Target, a putative oxidoreductase from Gammaproteobacteria: MSDNIRVGLIGYGYASKTFHAPLIVGTPGLELAAVSSSDETKVKADWPSVAVVSEPKHLFNDPNIDLIVIPTPNDTHFPLAKAALEAGKHVVVDKPFTVTLSQARELDALARSLGRVLSVFHNRRWDSDFPDAERITGRWRSGGSGLL

Starting design, a 66-residue minibinder: SNEDVIAIKQIVDAYEDNPMAFPYDAVVLMHRYSSRRLNELYEALGGEKEYQDKFLVILNKLRAMQ

Folding the sequences together gives this model.
């Protein structure tokens, strides 16, 4: 199947500009379709053809968005990831995955029940500055649209 | 199909260029293909061992995410 997965990126700060947007654009099978940001000019300077919306809810409610990327502050990871999964979206979230283990377990269970991919992004440059040998893994439901 | 093999090669090339993108490659692969289909595509690359070996690295990382 050759159809691209359309990506909504939440926020356009350092992590979005430096890592996530370039990685999305450079990944075969993905398309950076929209960014939520209060600063449309900053986004368009880098990505003139990408839609800019004012708030994450406009990404969640867009049936043409398949994947939500969450590079925002740590305390936003759980509520945003939960909302995106409940809207039927795949999710990539920046590390750390969640503030608490209970939040992580809830998101894993939700992604599995919905048959959606939940993946955690680890910046390799940060790995050299922070000795972190472990990744938080996502889970998939067998028989759904995800792996296994 | 030939289209799927081409897509896998593109993903392999992109991963080799920037392994930091793996979490995104994982979404693409898991969205598009079942485990059975991924194994079929791995076997289809048997005539191109370099790509087959590189794809196996990616498949092992996918399994480790479980």
């Amino acid at each position: 199947m050759s159809d691209n997965i359309r990506v909504g990126l939440i926020g356009y700060g350092y992590a979005s500009k430096t890592f996530h947007a370039p990685l999305i654009v450079g990944t075969p099978g993905l398309e950076l379709a929209a960014v939520s940001s209060s600063d449309e000019t900053k986004v368009k300077a880098d990505w003139p053809s990408v839609a800019v919306v004012s708030e994450p809810k406009h990404l969640f409610n867009d049936p043409n968005i398949d994947l939500i990327v969450i590079p925002t502050p740590n305390d936003t990871h759980f509520p945003l990831a939960k909302a995106a999964l409940e809207a039927g979206k795949h999710v990539v979230v920046d590390k750390p995955f969640t503030v608490t283990l209970s939040q992580a377990r809830e998101l894993d269970a939700l992604a599995r029940s919905l048959g959606r991919v939940l993946s955690v992004f680890h910046n390799r440059r940060w790995d050299s500055d922070f000795p972190d040998a472990e990744r938080i893994t996502g889970r998939w439901r067998s028989g759904g649209s995800g792996l296994l | 199909s030939n289209e799927d093999v081409i897509a896998i090669k593109q993903i392999v090339d992109a991963y080799e260029d920037n392994p930091m993108a793996f979490p995104y490659d994982a979404v693409v692969l898991m969205h598009r293909y079942s485990s059975r289909r991924l194994n079929e595509l791995y076997e289809a690359l048997g005539g191109e061992k370099e790509y087959q070996d590189k794809f196996l690295v990616i498949l092992n990382k996918l399994r480790a995410m479980q």

The site is largely hydrophobic, with the target's helical Leu23 and Ile24 beside its strand residues Ile5, Leu30, Leu67, Val69 and Val92. Target His20 and His90 offer hydrogen bonds, and target loops add Pro28, Val117, Ser119 and Trp140. The binder starts with helix 2 across this surface and helix 1 against target Pro28. All structures and binding effects here are computed rather than measured, so they may be mistaken.

Each trial modifies the parent sequence, meaning the best design so far. Trial 1 puts histidine in place of Pro23 and lysine in place of Tyr33, for a large predicted loss. Pro23 rests against target Phe121 in the parent sequence, while Tyr33 has no stable partner. The variant cannot be placed reliably on the target, so contacts cannot separate the two effects.

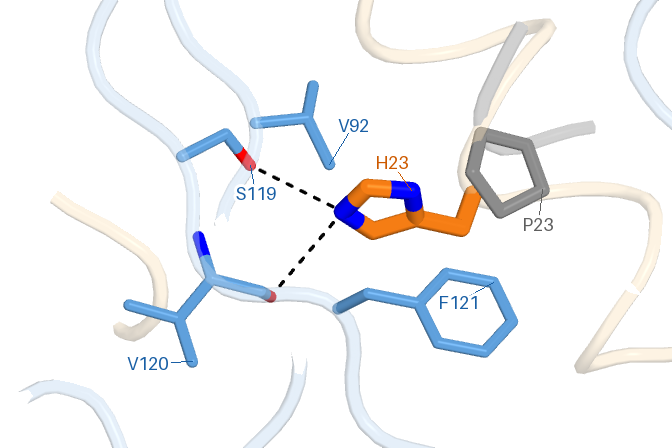
Histidine (orange) in place of binder Pro23 (gray), with target Val92, Ser119 and Phe121 in blue. Throughout, dashed lines are the polar contacts of just the one model drawn; the text counts only contacts that most of the models share.

Trial 2, lysine in place of Pro19 and glutamine in place of Tyr33, is strongly disfavored by the calculation. Neither original residue holds a steady target contact, yet no dependable complex emerges. Both trials so far remove Tyr33, which may support the binder's own fold.

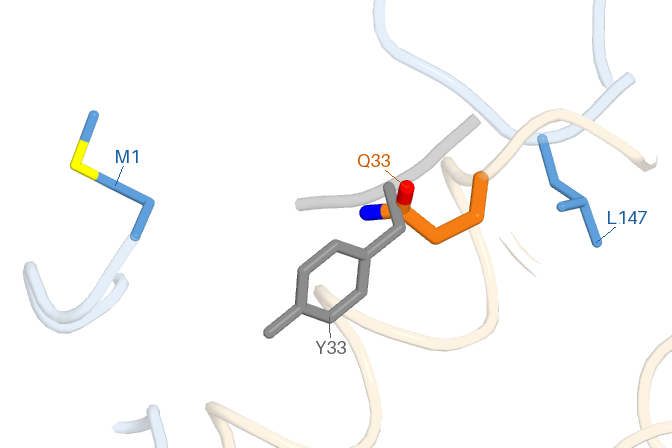
Glutamine in place of binder Tyr33, overlaid on the parent pose near target Met1 and Leu147.

With lysine in place of His31 and histidine in place of Met65, trial 3 comes out behind in the prediction. Lys31 still meets target Ile5 and His90 but lacks the hydrogen bond to His90, which also loses contact with binder Val27. His65 keeps target Trp140 and adds Ala133 and Ile136, so the cost plausibly lies at position 31.

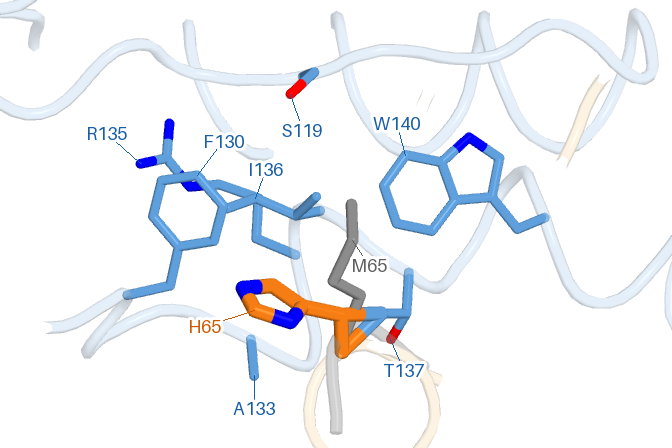
Histidine in place of binder Met65, near target Ala133, Ile136 and Trp140.

Trial 4 uses isoleucine in place of Met20 and arginine in place of Tyr24, and is predicted to impair binding severely. Met20 ordinarily lies against target Phe19, Leu23, Phe121 and Asn123. Tyr24 hydrogen-bonds to target His20, its ring surrounded by Leu23, Ile24, Thr27, Leu30, Val69 and Val92. A charge probably suits that pocket poorly, though the modelled pose is too uncertain to inspect.

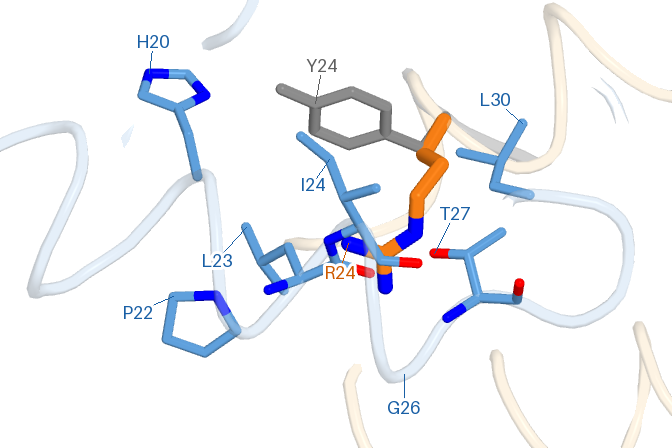
Arginine in place of binder Tyr24, overlaid on the parent pose near target His20, Leu23 and Ile24.

Glutamate in place of Met20 and asparagine in place of Arg32 give a large predicted loss in trial 5. The variant finds no convincing placement. Glutamate would bring charge to methionine's mostly nonpolar surroundings, and asparagine may be too short for arginine's hydrogen bond to the backbone of target Asp3.

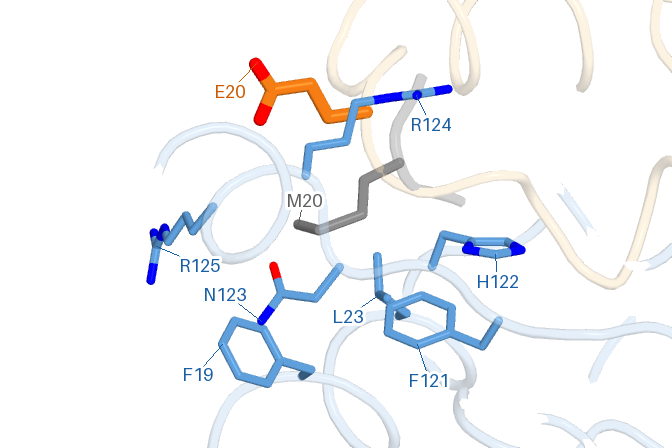
Glutamate in place of binder Met20, overlaid on the parent pose near target Phe19, Leu23 and Phe121.

In trial 6, isoleucine in place of Ala14 and glutamine in place of Tyr24 fall far behind in the prediction. Again the pose is unreliable. Glutamine can hydrogen-bond but lacks the ring that fills the pocket, and isoleucine may crowd target Pro28 where alanine fits.

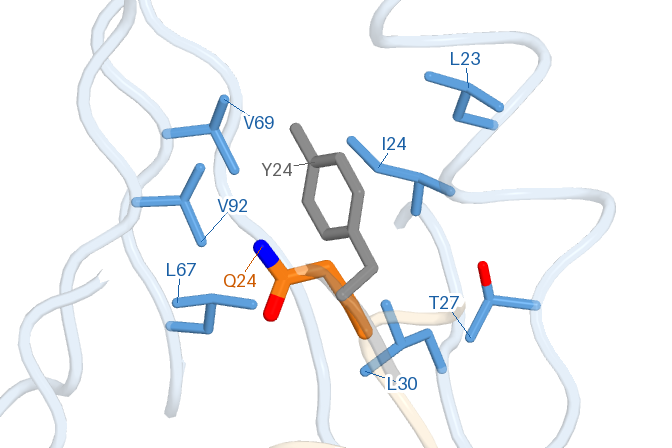
Glutamine in place of binder Tyr24, overlaid on the parent pose near target Leu30, Val69 and Val92.

Trial 7 puts arginine in place of Asp17 and valine in place of Ser35, and is predicted to improve binding. Position 17 has no steady partner either way. Ser35 only grazes target Leu147 and Leu148, whereas valine settles against Trp140 and Leu148 as the binder shifts and its Met65 leaves Trp140. The added nonpolar contact from helix 3 is the likelier explanation. Both changes enter the parent sequence.

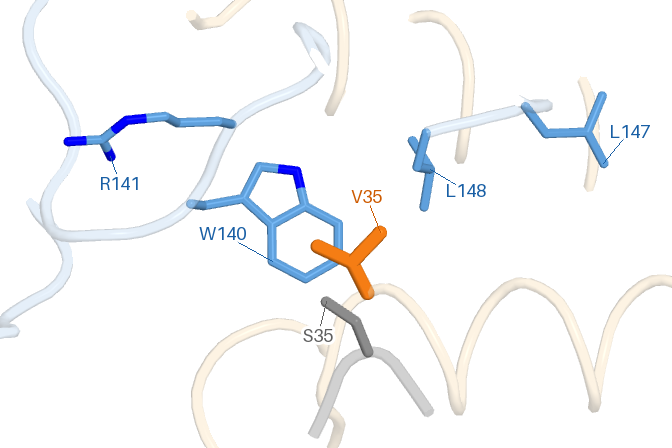
Valine in place of binder Ser35, near target Trp140, Leu147 and Leu148.

Lysine in place of Ile11 and isoleucine in place of Met65 make trial 8 a predicted loss. Ile11 brushes target Pro28, and lysine hydrogen-bonds to that residue's backbone, but the binder moves and its Gln10 and Ala14 come off the proline. Position 65 stays marginal, so the disturbed seating of helix 1 may matter more.

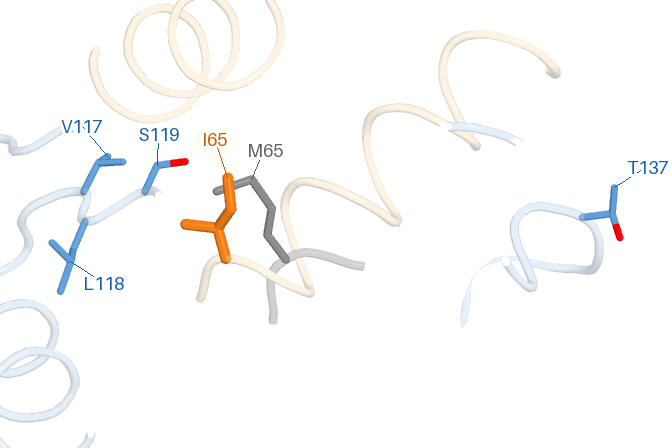
Isoleucine in place of binder Met65, near target Val117, Leu118 and Ser119.

Trial 9, phenylalanine in place of Ala7 and isoleucine in place of Leu56, is favored by the calculation. Neither original residue has a stable contact. In the shifted pose, Phe7 covers target Pro28 and Gly29, and binder Ile11 joins it on Pro28. Binder Ile56 and Asn39 reach target Leu147, although binder Val28 loses target Ile5. Aromatic rings pair well with proline, which could explain the gain. Both changes are carried forward.

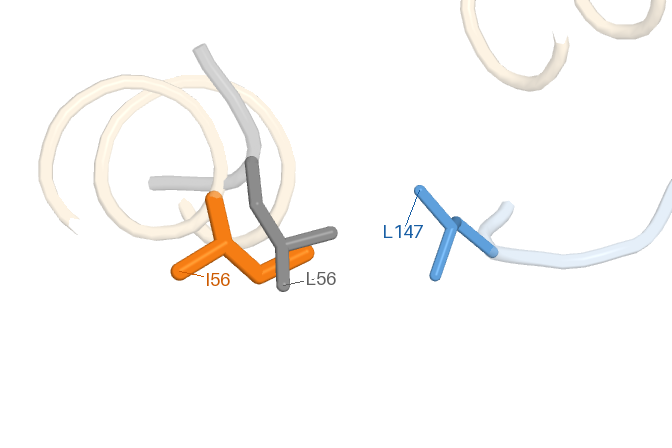
Isoleucine in place of binder Leu56, beside target Leu147.

Trial 10 has asparagine in place of Tyr24 and isoleucine in place of Arg63, and the predicted loss is large. No trustworthy pose results. Small, polar asparagine would presumably leave much of the tyrosine pocket empty, and replacing Arg63 may also cost its contact with target Leu148.

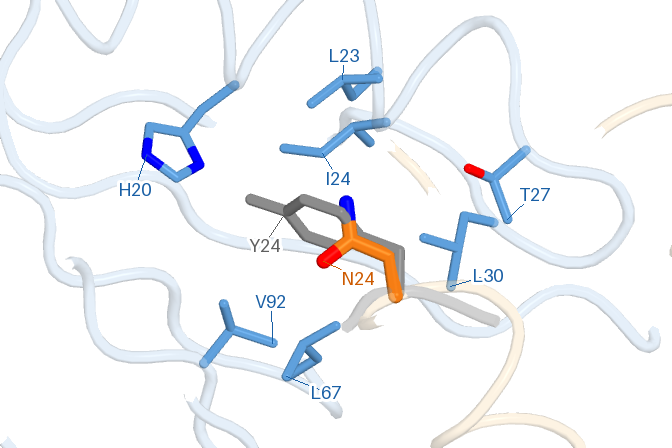
Asparagine in place of binder Tyr24, overlaid on the parent pose near target His20, Leu30 and Val92.

Histidine in place of Phe7 and leucine in place of Tyr24 leave trial 11 far behind in the prediction. Leucine stays in the hydrophobic pocket and reaches target Phe121, but gives up Thr27, Val69 and the hydrogen bond to His20. His7 keeps target Pro28 without Gly29. A new salt bridge from binder Arg32 to target Asp3 does not compensate. Hydrophobicity alone may be insufficient at position 24.

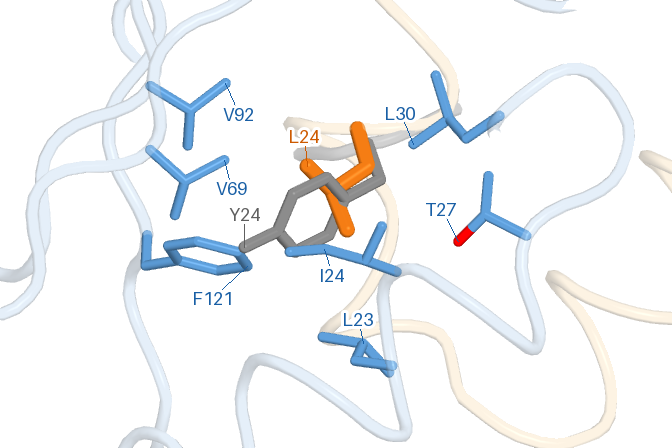
Leucine in place of binder Tyr24, among target Leu23, Ile24, Leu30, Val92 and Phe121.

In trial 12, isoleucine in place of Asp25 and phenylalanine in place of Ala64 bring a predicted gain. Their own contacts do not explain it: position 25 still just skims target Thr27, and position 64 has no steady partner. The binder does shift, bringing its Ile56 and Leu59 onto target Trp140 while its Arg63 leaves target Leu148, so the benefit may be indirect. The parent sequence takes both changes.

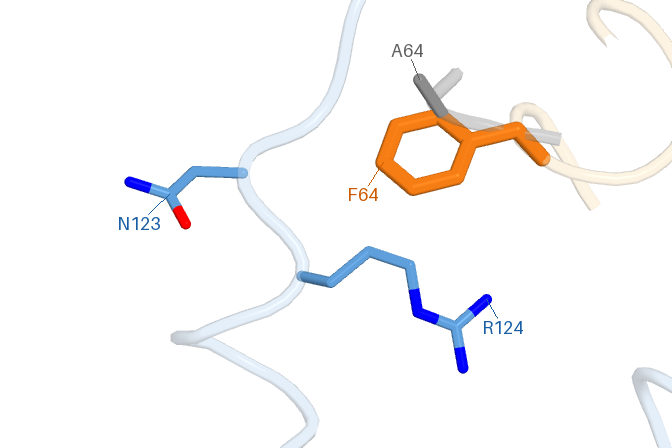
Phenylalanine in place of binder Ala64, with target Asn123 and Arg124.

Trial 13, lysine in place of Arg17 and leucine in place of Ile56, leaves predicted binding about the same. Lysine drops a faint contact with target Gly26, and leucine trades target Trp140 and Arg141 for a light touch on Ile136. The adjusted pose brings binder Tyr24 against target Phe121, perhaps offsetting this.

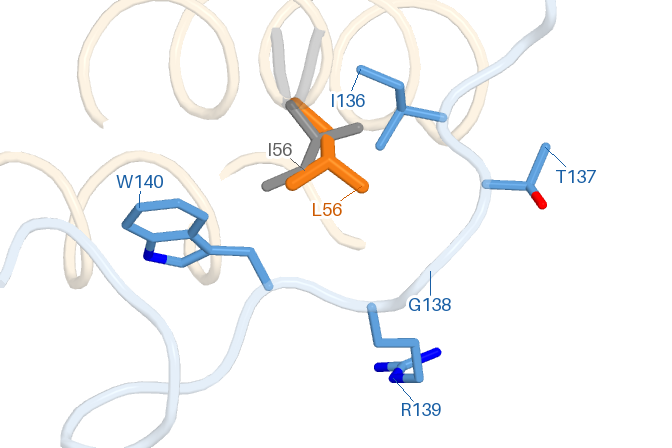
Leucine in place of binder Ile56 near target Ile136 and Trp140, with the parent overlaid on the new pose.

With tryptophan in place of Phe7 and tyrosine in place of Val27, trial 14 is strongly disfavored by the calculation. Tyr27 keeps valine's target partners, Leu67, His90 and Val117, and adds Ile5. However, binder Pro23 loses its backbone hydrogen bond to target Ser119, and binder Tyr24 and Met30 lose target Val92 and Val117, respectively. The larger ring may lever helix 2 out of position. Trp7 also misses target Gly29.

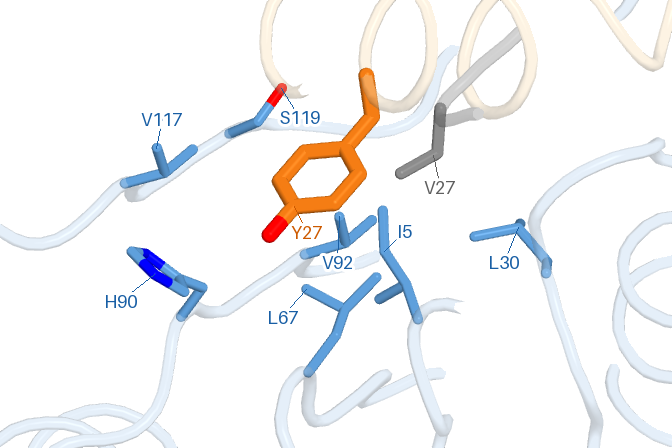
Tyrosine in place of binder Val27, among target Ile5, Leu67, His90 and Val117.

Trial 15 puts tyrosine in place of Ile11 and glutamine in place of Asn39, and is predicted to impair binding greatly. Tyr11 hydrogen-bonds to the backbone of target Pro28, but binder Phe7 and Gln10 lose their hold on that loop, echoing trial 8. Glutamine, though only slightly longer, loses both the hydrogen bond and the packing between Asn39 and target Trp140. Either disruption could be responsible.

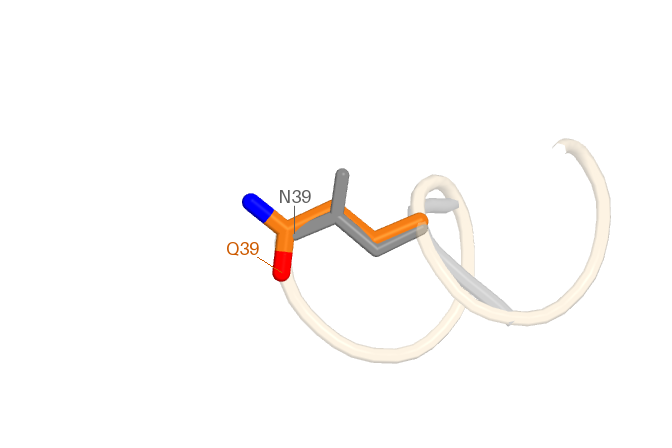
Glutamine in place of binder Asn39, with the parent overlaid on the new pose.

Glutamine in place of Ile56 and isoleucine in place of Leu62 come out roughly level in the prediction for trial 16. Position 56 lets go of target Trp140 and Arg141, while the previously unengaged position 62 picks up Trp140. One helix 4 contact may be standing in for another.

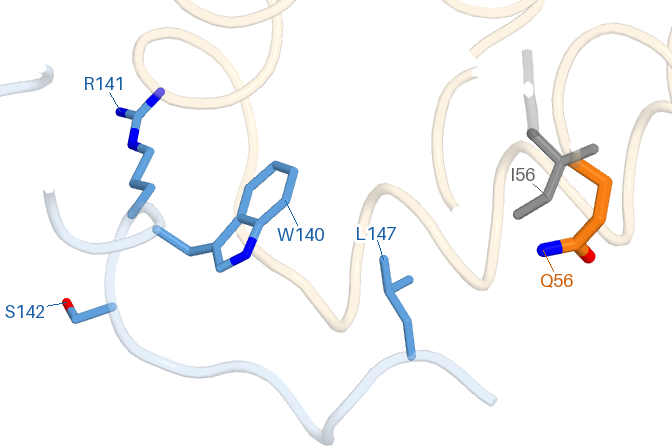
Glutamine in place of binder Ile56, near target Trp140 and Arg141.

Trial 17, methionine in place of Ile11 and aspartate in place of Pro23, gives a predicted loss. Methionine retains target Pro28. Aspartate hydrogen-bonds to target Ser119, as proline's backbone does, and adds contact with Phe121 and a salt bridge to Arg125. Yet the pose shifts and binder Ile56 leaves target Trp140. The cost of stripping water from a carboxylate, or of losing proline's rigidity, may outweigh the additions.

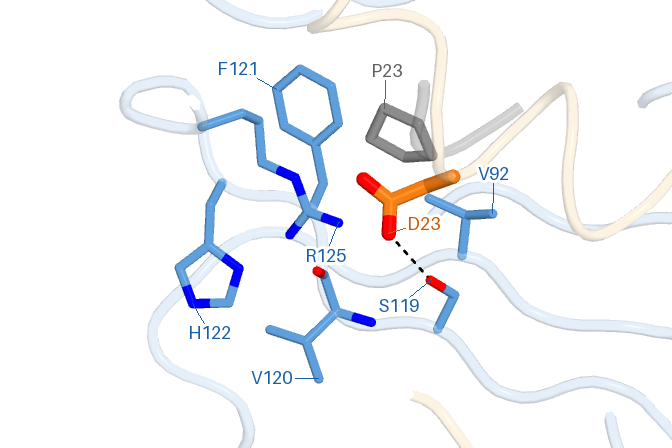
Aspartate in place of binder Pro23, near target Ser119, Phe121 and Arg125.

The best design overall comes from trial 12 and carries Phe7, Arg17, Ile25, Val35, Ile56 and Phe64. It is far ahead of the start in the prediction, with a confidently modelled interface: SNEDVIFIKQIVDAYERNPMAFPYIAVVLMHRYSVRRLNELYEALGGEKEYQDKFIVILNKLRFMQ

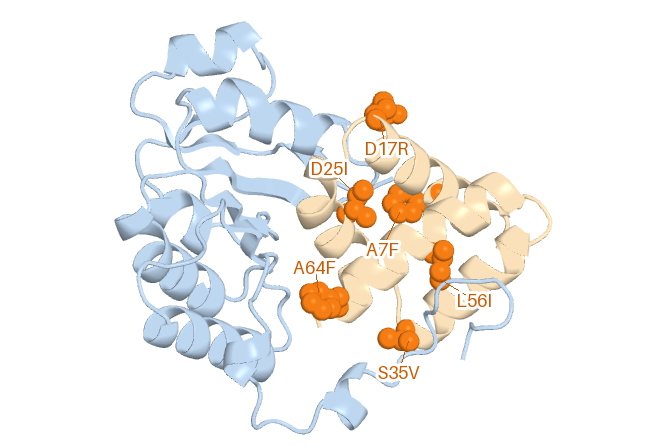
The final complex, with the target pale blue, the binder pale orange and side chains that differ from the start as orange spheres.

For this target, the predictions favor a binder anchored by helix 2, with Tyr24 filling the hydrophobic pocket and bonding to target His20. Around it they favor proline at 23, compact valine at 27 and histidine at 31 to bond with target His90. Helix 1 does best with Phe7 and Ile11 against target Pro28. Target Trp140 is best met by Asn39 and nonpolar side chains from helix 4, where position 56 tolerates some variety.

Because the changes come in pairs, these individual preferences are inferences. The calculation disfavors variants that replace Tyr24, Met20 or Tyr33, enlarge position 27, or gain a polar contact at 11 or 23 while unseating the packing elsewhere.